# Side-chain replacements in a nanobody against an NTF2 family protein

The target is a *Streptomyces* protein of the nuclear transport factor 2 (NTF2) family, or possibly one domain of it. The site spans a helix bearing charged and hydrophobic side chains, several strands and the adjoining loops.

Target sequence: MSTSAPHRPLTTAEVIDRFNQVFQQHDPSGLAALVADDCVMEGVSPAPDGSRVEGAEDCVRFWAELATDAANTFEIEDVLVAGELSVIRWRFVFGSGDKDYVRCVNVMRVENGLITEACGYAKTA

Starting nanobody sequence: QLQLVESGGGLVQAGGSMRLSCAASRNLTPYVVGWHRQAPGKQRELVAKIFSDKTDYADSVKGRFTISRDNTKNTVYLQMNSLKVEDTAVYYCAALFPVIPLEYWGQGTQVTVSS

Predicted starting complex, target first:
């Protein structure tokens, strides 16, 4: 019976839920605790591979800056979890018109309660 | 929507310098911001880009051009030194959200380098 042992690592579902809350609430304060030191993020754009961000510091900075911009609206459509992998289906709303959104998928890997990979994909025009 | 306005172009003698500005209607920090150029009869090419304070340049301009940003003014700059006649082109500012396939482009500014 541990009196001060670290808590168990968060499950993939728990990590992804907290990650999504960062964007939904525009509040990155818990983000750094979810991201592995060796995390790699690849964005959707530009072709062919998307912009690449390496390391916890740069990934957290990118996601935090994205999350804190109140002009952006992040709507979760669905979250699928399979072991260490998660697929987040979501909608990025970038304007006020009826069609000013993009439907996106973020494929993420969570290892030992920390995000290690994130690869974005999106529907095109 | 994000709006981008280029300024600072014009006529300059070879060997001279010029600074282009790209003023944005909102913060550009999460965007990949690039300067592109299109010379007469050529395809548009990326000249310089900045993302997460990391910069990259086309081989043809390395050491002569510098991209930078001022987040307090929502502005990205292209400092062009040691200009050559071959640098003559319309220069465009573009901002790309890495999260989605959405690009915003300015209308361009002409740079003409005379011999």

Residues are numbered sequentially along each chain, without an antibody numbering scheme. Nothing here is measured in an assay: the structures and all effects on binding are computational predictions.

Of the nanobody's three binding loops, CDR1 and CDR2 initially form salt bridges with target Asp58, Arg61 and Asp69. CDR3 lays a hydrophobic stretch against the target's Val44–Pro46 loop, helical Phe62 and Leu66, and strand residues Phe92 and Val102. Each mutant is built on and compared with the template, the best design so far, which stays unchanged unless stated otherwise.

## 1. Positions 98 and 104

Replacing Pro98 with Gly and Tyr104 with Gly in CDR3 is predicted to weaken binding greatly. Pro98 rests on target Phe62 and forms backbone hydrogen bonds with target Val44 and Ser45, while Tyr104 has no stable partner. The mutant cannot be placed reliably, perhaps because two glycines make the loop too flexible.

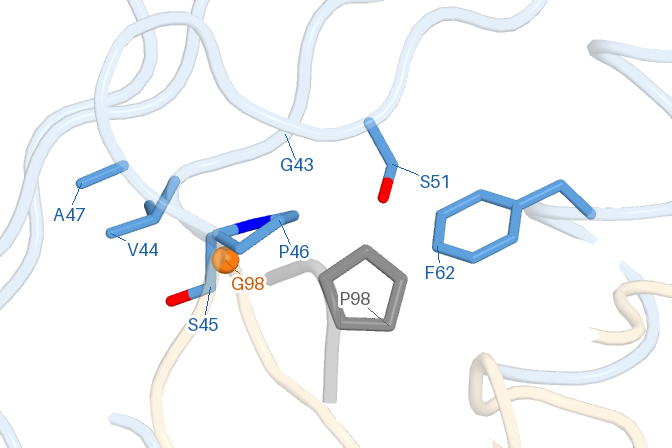
Pro98 to Gly, overlaid on the template's pose near target Val44, Ser45 and Phe62, with the old residue gray, the new orange and the target blue. Each close-up shows one of several predicted models, with close polar atoms joined by dashes; the discussion ignores those that don't recur across predictions.

## 2. Position 98

Pro98 to Trp alone is predicted to be beneficial. The backbone hydrogen bonds survive, and the indole reaches beyond target Phe62 to Met41, Gly43 and Trp63, plausibly burying more nonpolar surface. Binder Asn27 and Phe97 gain hydrogen bonds to target Glu65 and Ser45, respectively. This mutant becomes the template.

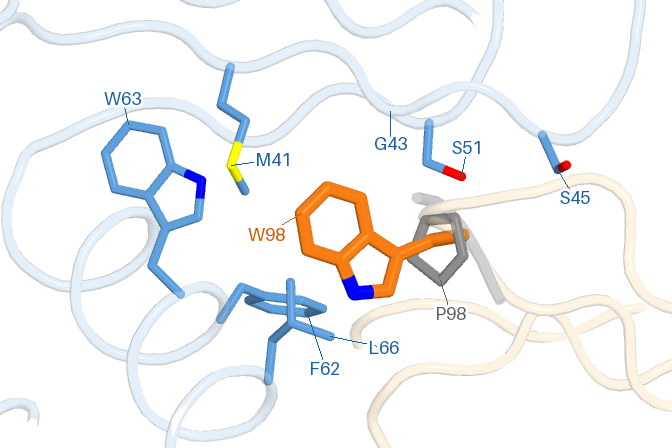
Pro98 to Trp, with target Met41, Gly43, Phe62 and Trp63.

## 3. Positions 97 and 102

With Phe97 to Asn and Leu102 to Gln, predicted binding is weaker. In the template, Phe97 covers target Leu66 and Phe92, and Leu102 meets target Phe94. Polar amides probably suit this oily surface poorly, although the mutant's own contacts are uncertain.

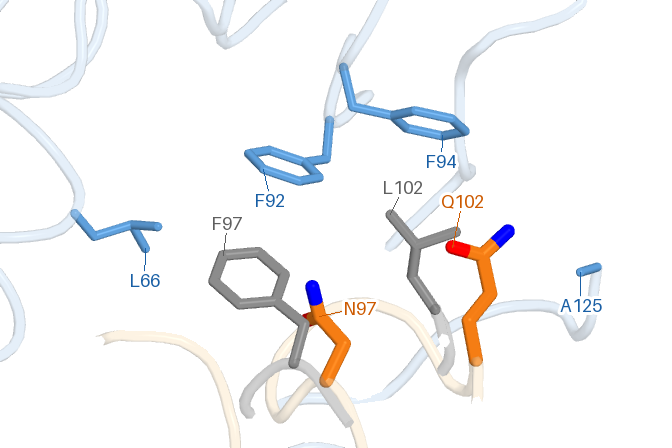
Phe97 to Asn and Leu102 to Gln, near target Leu66, Phe92 and Phe94.

## 4. Positions 96 and 100

Leu96 to His with Ile100 to Trp comes out far behind in the prediction. Leu96 lies against target Ser45 and Pro46, while Ile100 fits among target Phe92, Phe94 and Val102. No dependable arrangement emerges for the mutant; histidine's polarity or tryptophan's bulk could be responsible.

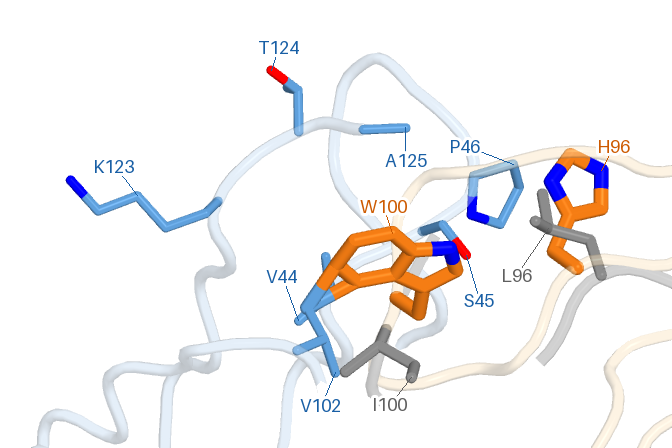
Leu96 to His and Ile100 to Trp, near target Ser45, Pro46 and Val102.

## 5. Positions 30 and 100

Pro30 to Met with Ile100 to Val is predicted to be neutral. In CDR1, proline only grazes target Glu65, whereas methionine lies against both Glu65 and Phe62. The shorter valine keeps target Phe92 and Val102 but loses Phe94 and a backbone hydrogen bond to Ser45. Gains and losses may cancel, and neither replacement is kept.

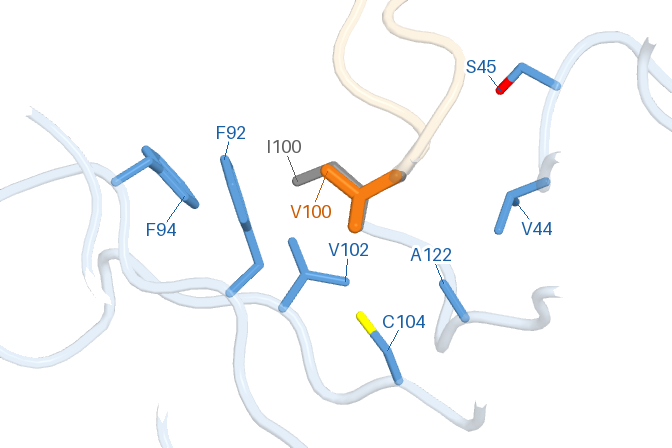
Ile100 to Val, among target Ser45, Phe92, Phe94 and Val102.

## 6. Position 52

Ser52 to Arg, in CDR2, is predicted to be harmful. Like serine, arginine touches target Phe62, and it adds a salt bridge to target Asp58. However, its positive charge sits close to target Arg61, and binder Asn27 loses its hydrogen bond. These costs may outweigh the new ion pair.

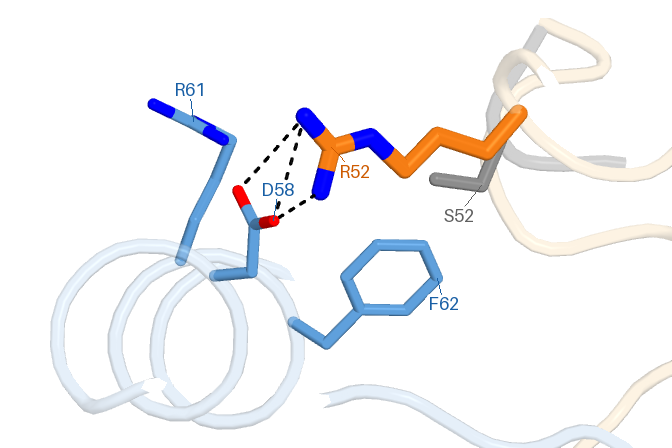
Ser52 to Arg, beside target Asp58, Arg61 and Phe62.

## 7. Positions 49 and 101

Predicted binding is much weaker after Lys49 to Phe and Pro101 to Asp. Lys49, in CDR2, scarcely reaches target Pro46, and Pro101 sits on target Ala122. The mutant's placement is unresolved, but aspartate would both remove a constraint on CDR3 and bring charge to a nonpolar contact.

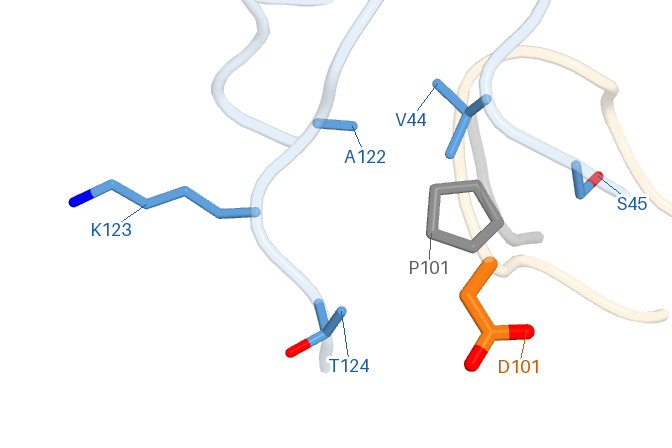
Pro101 to Asp, near target Val44, Ala122 and Lys123.

## 8. Positions 98 and 101

Trp98 to Lys with Pro101 to Leu is predicted to be strongly deleterious. The template's contacts here, Trp98 with target Met41, Phe62 and Trp63 and Pro101 with target Ala122, are largely nonpolar. Burying a lysine among them would probably be costly, though no trustworthy complex is available to show this.

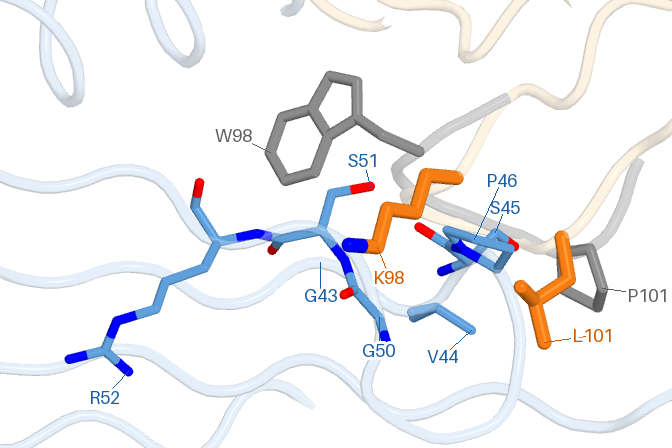
Trp98 to Lys and Pro101 to Leu, overlaid on the template's pose near target Gly43, Val44 and Ser45.

## 9. Positions 100 and 102

Ile100 to Leu and Leu102 to Trp together are predicted to weaken binding. Leu100 retains target Ser45, Phe92 and Val102 but loses Phe94, while Trp102 keeps target Phe94 and adds Val102. Binder Pro101 also gains partners, so the contacts do not readily explain the decline.

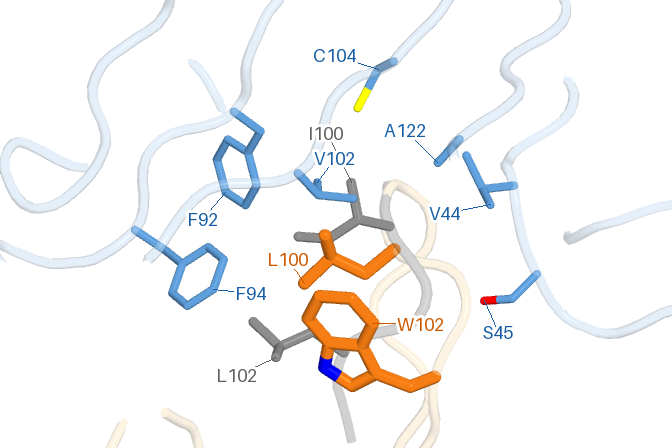
Ile100 to Leu and Leu102 to Trp, with target Phe92, Phe94 and Val102.

## 10. Positions 26 and 99

The mutant carrying Arg26 to Tyr and Val99 to Met comes out behind in the prediction. Tyrosine gives up the CDR1 salt bridge to target Asp69 and finds no lasting substitute. Methionine meets the same target residues as valine, Leu66 and Trp90, making the lost charge pair the likelier cause.

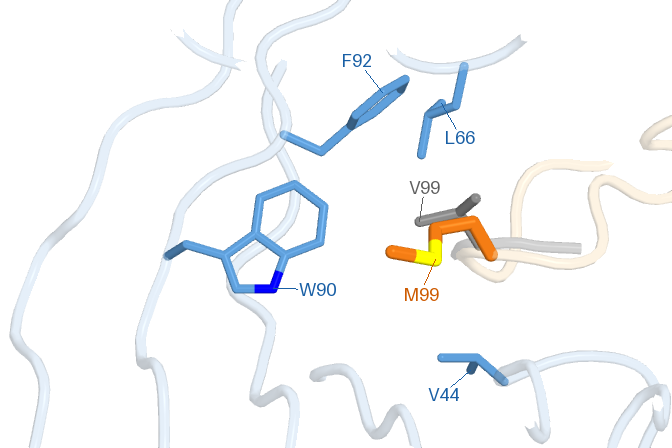
Val99 to Met, near target Leu66 and Trp90.

## 11. Positions 51 and 99

Phe51 to Ser with Val99 to Ile is predicted to be deleterious. The Phe51 ring of CDR2 spans target Ser51, Val53 and Phe62, which a small polar side chain could hardly cover. Isoleucine is a milder change, beside target Leu66 and Trp90, but the effects are not separated and the mutant's geometry is uncertain.

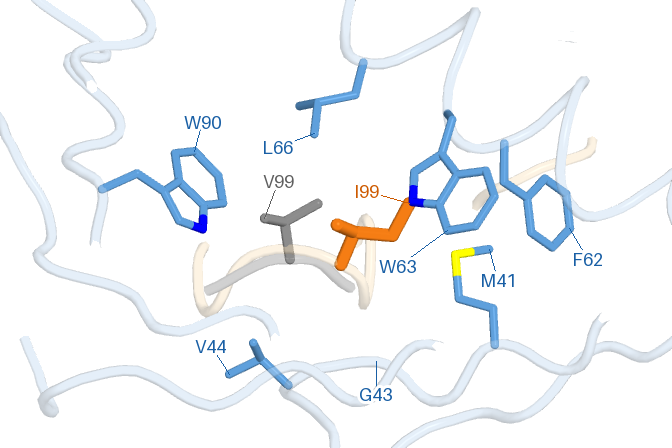
Val99 to Ile, near target Phe62, Leu66 and Trp90.

## 12. Positions 26 and 100

Combining Arg26 to Tyr with Ile100 to Pro makes predicted binding far weaker. The mutant has no well-defined position on the target. Tyrosine cannot keep the salt bridge to target Asp69, and proline, lacking an amide hydrogen, may disrupt the backbone hydrogen bond between Ile100 and target Ser45.

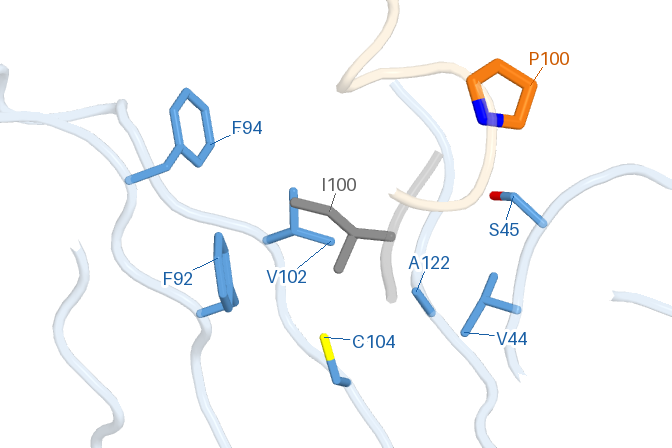
Ile100 to Pro, overlaid on the template's pose near target Ser45, Phe92 and Val102.

## 13. Positions 97 and 98

Phe97 to Leu with Trp98 to Ala is predicted to strengthen binding greatly. Leu97 keeps target Phe92 but leaves Leu66, and Ala98 keeps target Phe62 but leaves Met41, Gly43 and Trp63. Both preserve their backbone hydrogen bonds. Meanwhile binder Asn27, Thr29 and Pro30 gain packing against target Glu65, Arg61 and Phe62, respectively.

Smaller CDR3 side chains may let CDR1 settle against the helix. Neither replacement can be credited alone, but tryptophan's extra contacts are evidently dispensable in this combination. The mutant becomes the template.

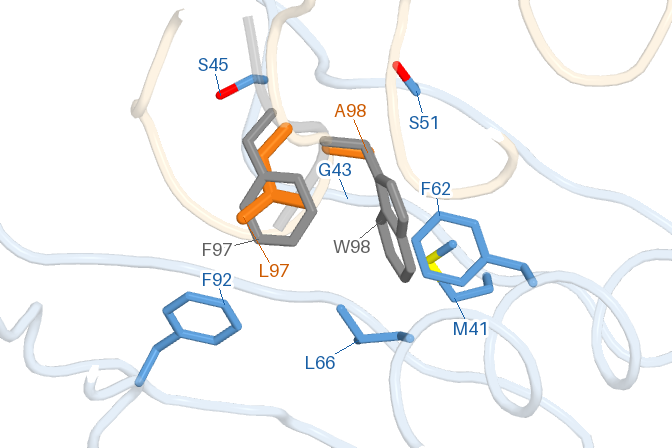
Phe97 to Leu and Trp98 to Ala, with target Ser45, Phe62, Leu66 and Phe92.

## 14. Positions 99 and 100

Val99 to Arg with Ile100 to Phe is predicted to be very harmful. Val99 now rests on target Phe62 and Leu66, and Ile100 on target Phe92 and Val102. A long charged side chain and a rigid ring may not fit these hydrophobic spaces; the mutant cannot be positioned with confidence.

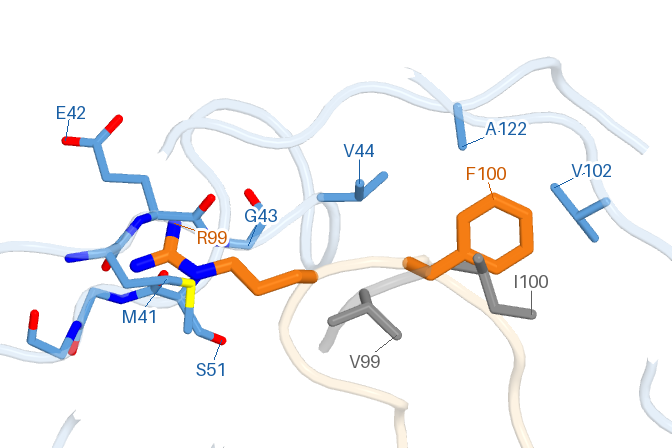
Val99 to Arg and Ile100 to Phe, overlaid on the template's pose near target Met41, Val44 and Val102.

## 15. Positions 26 and 102

Arg26 to Met and Leu102 to Phe leave the mutant far behind in the prediction. Methionine touches target Asp69 and Ala71 but cannot form the salt bridge. Phenylalanine keeps target Phe94 and adds Val102, while binder Leu97 loses its hydrogen bond to target Ser45. The added packing apparently fails to repay the lost polar interactions.

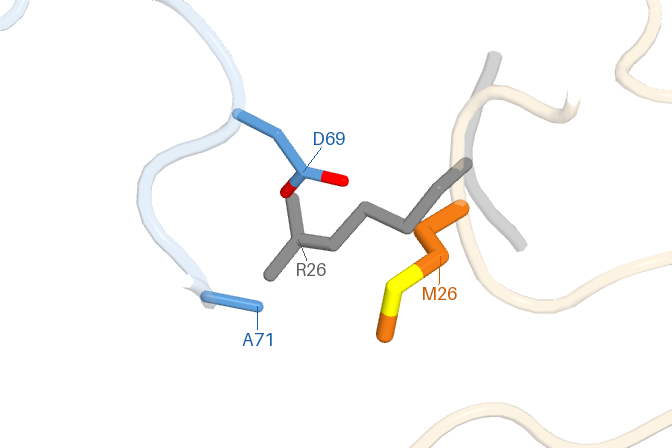
Arg26 to Met, beside target Asp69 and Ala71.

## 16. Position 32

Val32 to Pro, in CDR1, is predicted to weaken binding sharply. Valine only brushes target Ser45, Pro46 and Ser51, so direct contacts explain little. Proline may instead distort the backbone supporting the binding loops, consistent with the absence of a reliable modelled complex.

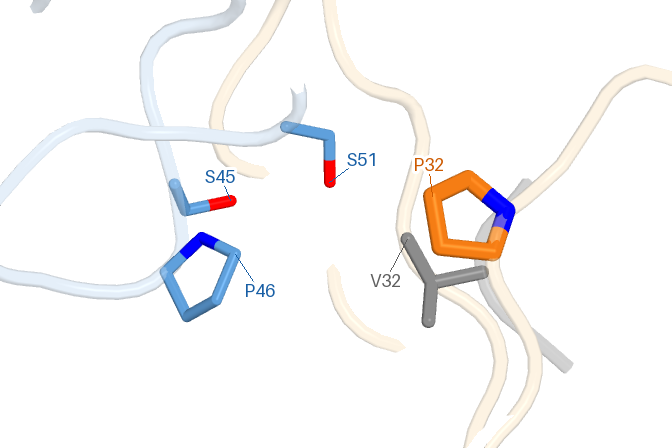
Val32 to Pro, near target Ser45, Pro46 and Ser51.

## 17. Positions 30 and 52

With Pro30 to Ile and Ser52 to Phe, predicted binding is stronger. Isoleucine retains proline's contacts with target Phe62, Glu65 and Leu66. Where serine hardly reaches the target, phenylalanine covers its Val53, Asp58, Arg61 and Phe62, and binder Lys54 gains a hydrogen bond to the backbone of target Arg52. An uncharged ring plausibly fills this space without arginine's repulsion, although its effect is not isolated. Both replacements enter the template.

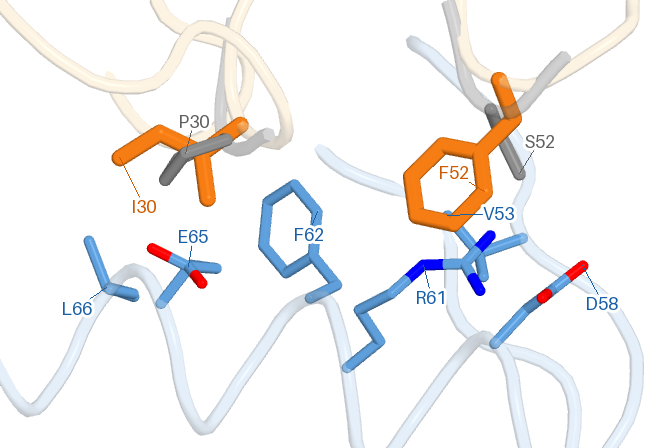
Pro30 to Ile and Ser52 to Phe, with target Val53, Arg61, Phe62 and Glu65.

## 18. Positions 52 and 96

Phe52 to Val with Leu96 to Gly is predicted to be highly deleterious. Valine only skims target Val53, Asp58 and Arg61, and glycine abandons target Ser45 and Pro46. Binder Leu97 also loses its backbone hydrogen bond. New packing elsewhere in CDR3 seems insufficient to offset these losses.

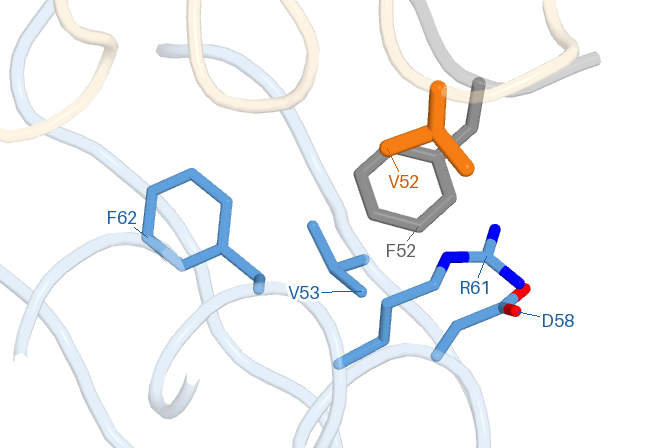
Phe52 to Val, beside target Val53, Asp58, Arg61 and Phe62.

## What the target asks of a binder

The best design overall is mutant 17, with far stronger predicted binding than the start and a confidently modelled interface. Its net replacements are Pro30 to Ile, Ser52 to Phe, Phe97 to Leu and Pro98 to Ala.

Final nanobody sequence: QLQLVESGGGLVQAGGSMRLSCAASRNLTIYVVGWHRQAPGKQRELVAKIFFDKTDYADSVKGRFTISRDNTKNTVYLQMNSLKVEDTAVYYCAALLAVIPLEYWGQGTQVTVSS

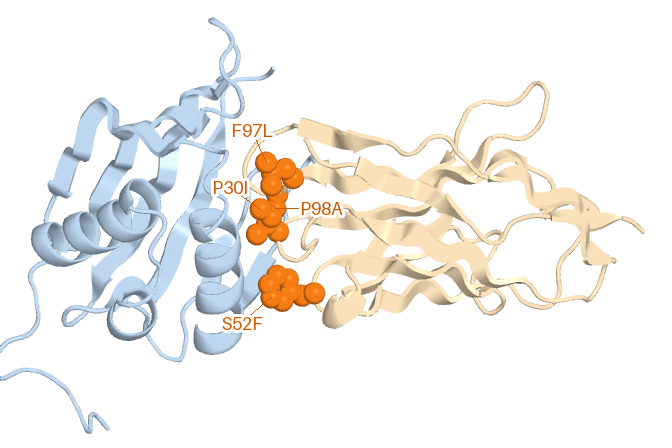
The final complex, with the target pale blue, the binder pale orange and side chains that differ from the start as orange spheres.

The predictions favor a hydrophobic CDR3 with modestly sized side chains. Leu97, Ala98 and Ile100 hydrogen-bond through their backbones to the target's Val44–Ser45 segment, with Leu96 packed alongside. Leu97, Val99, Ile100 and Leu102 together cover target Phe62, Leu66, Phe92, Phe94 and Val102. Around target Phe62, the favored design adds an aliphatic residue at binder position 30 and aromatic rings at 51 and 52, while a positive charge at 26 pairs with target Asp69.

The predictions disfavor arginine at binder position 52 and proline at 32. With less certainty, because these replacements come in pairs, they also disfavor glycine, polar or charged residues in the contacting stretch of CDR3, aromatic residues at 100 and 102, proline at 100, and loss of Arg26. Added bulk is favored only at particular positions, and in designs that keep the backbone hydrogen bonds to the target loop intact.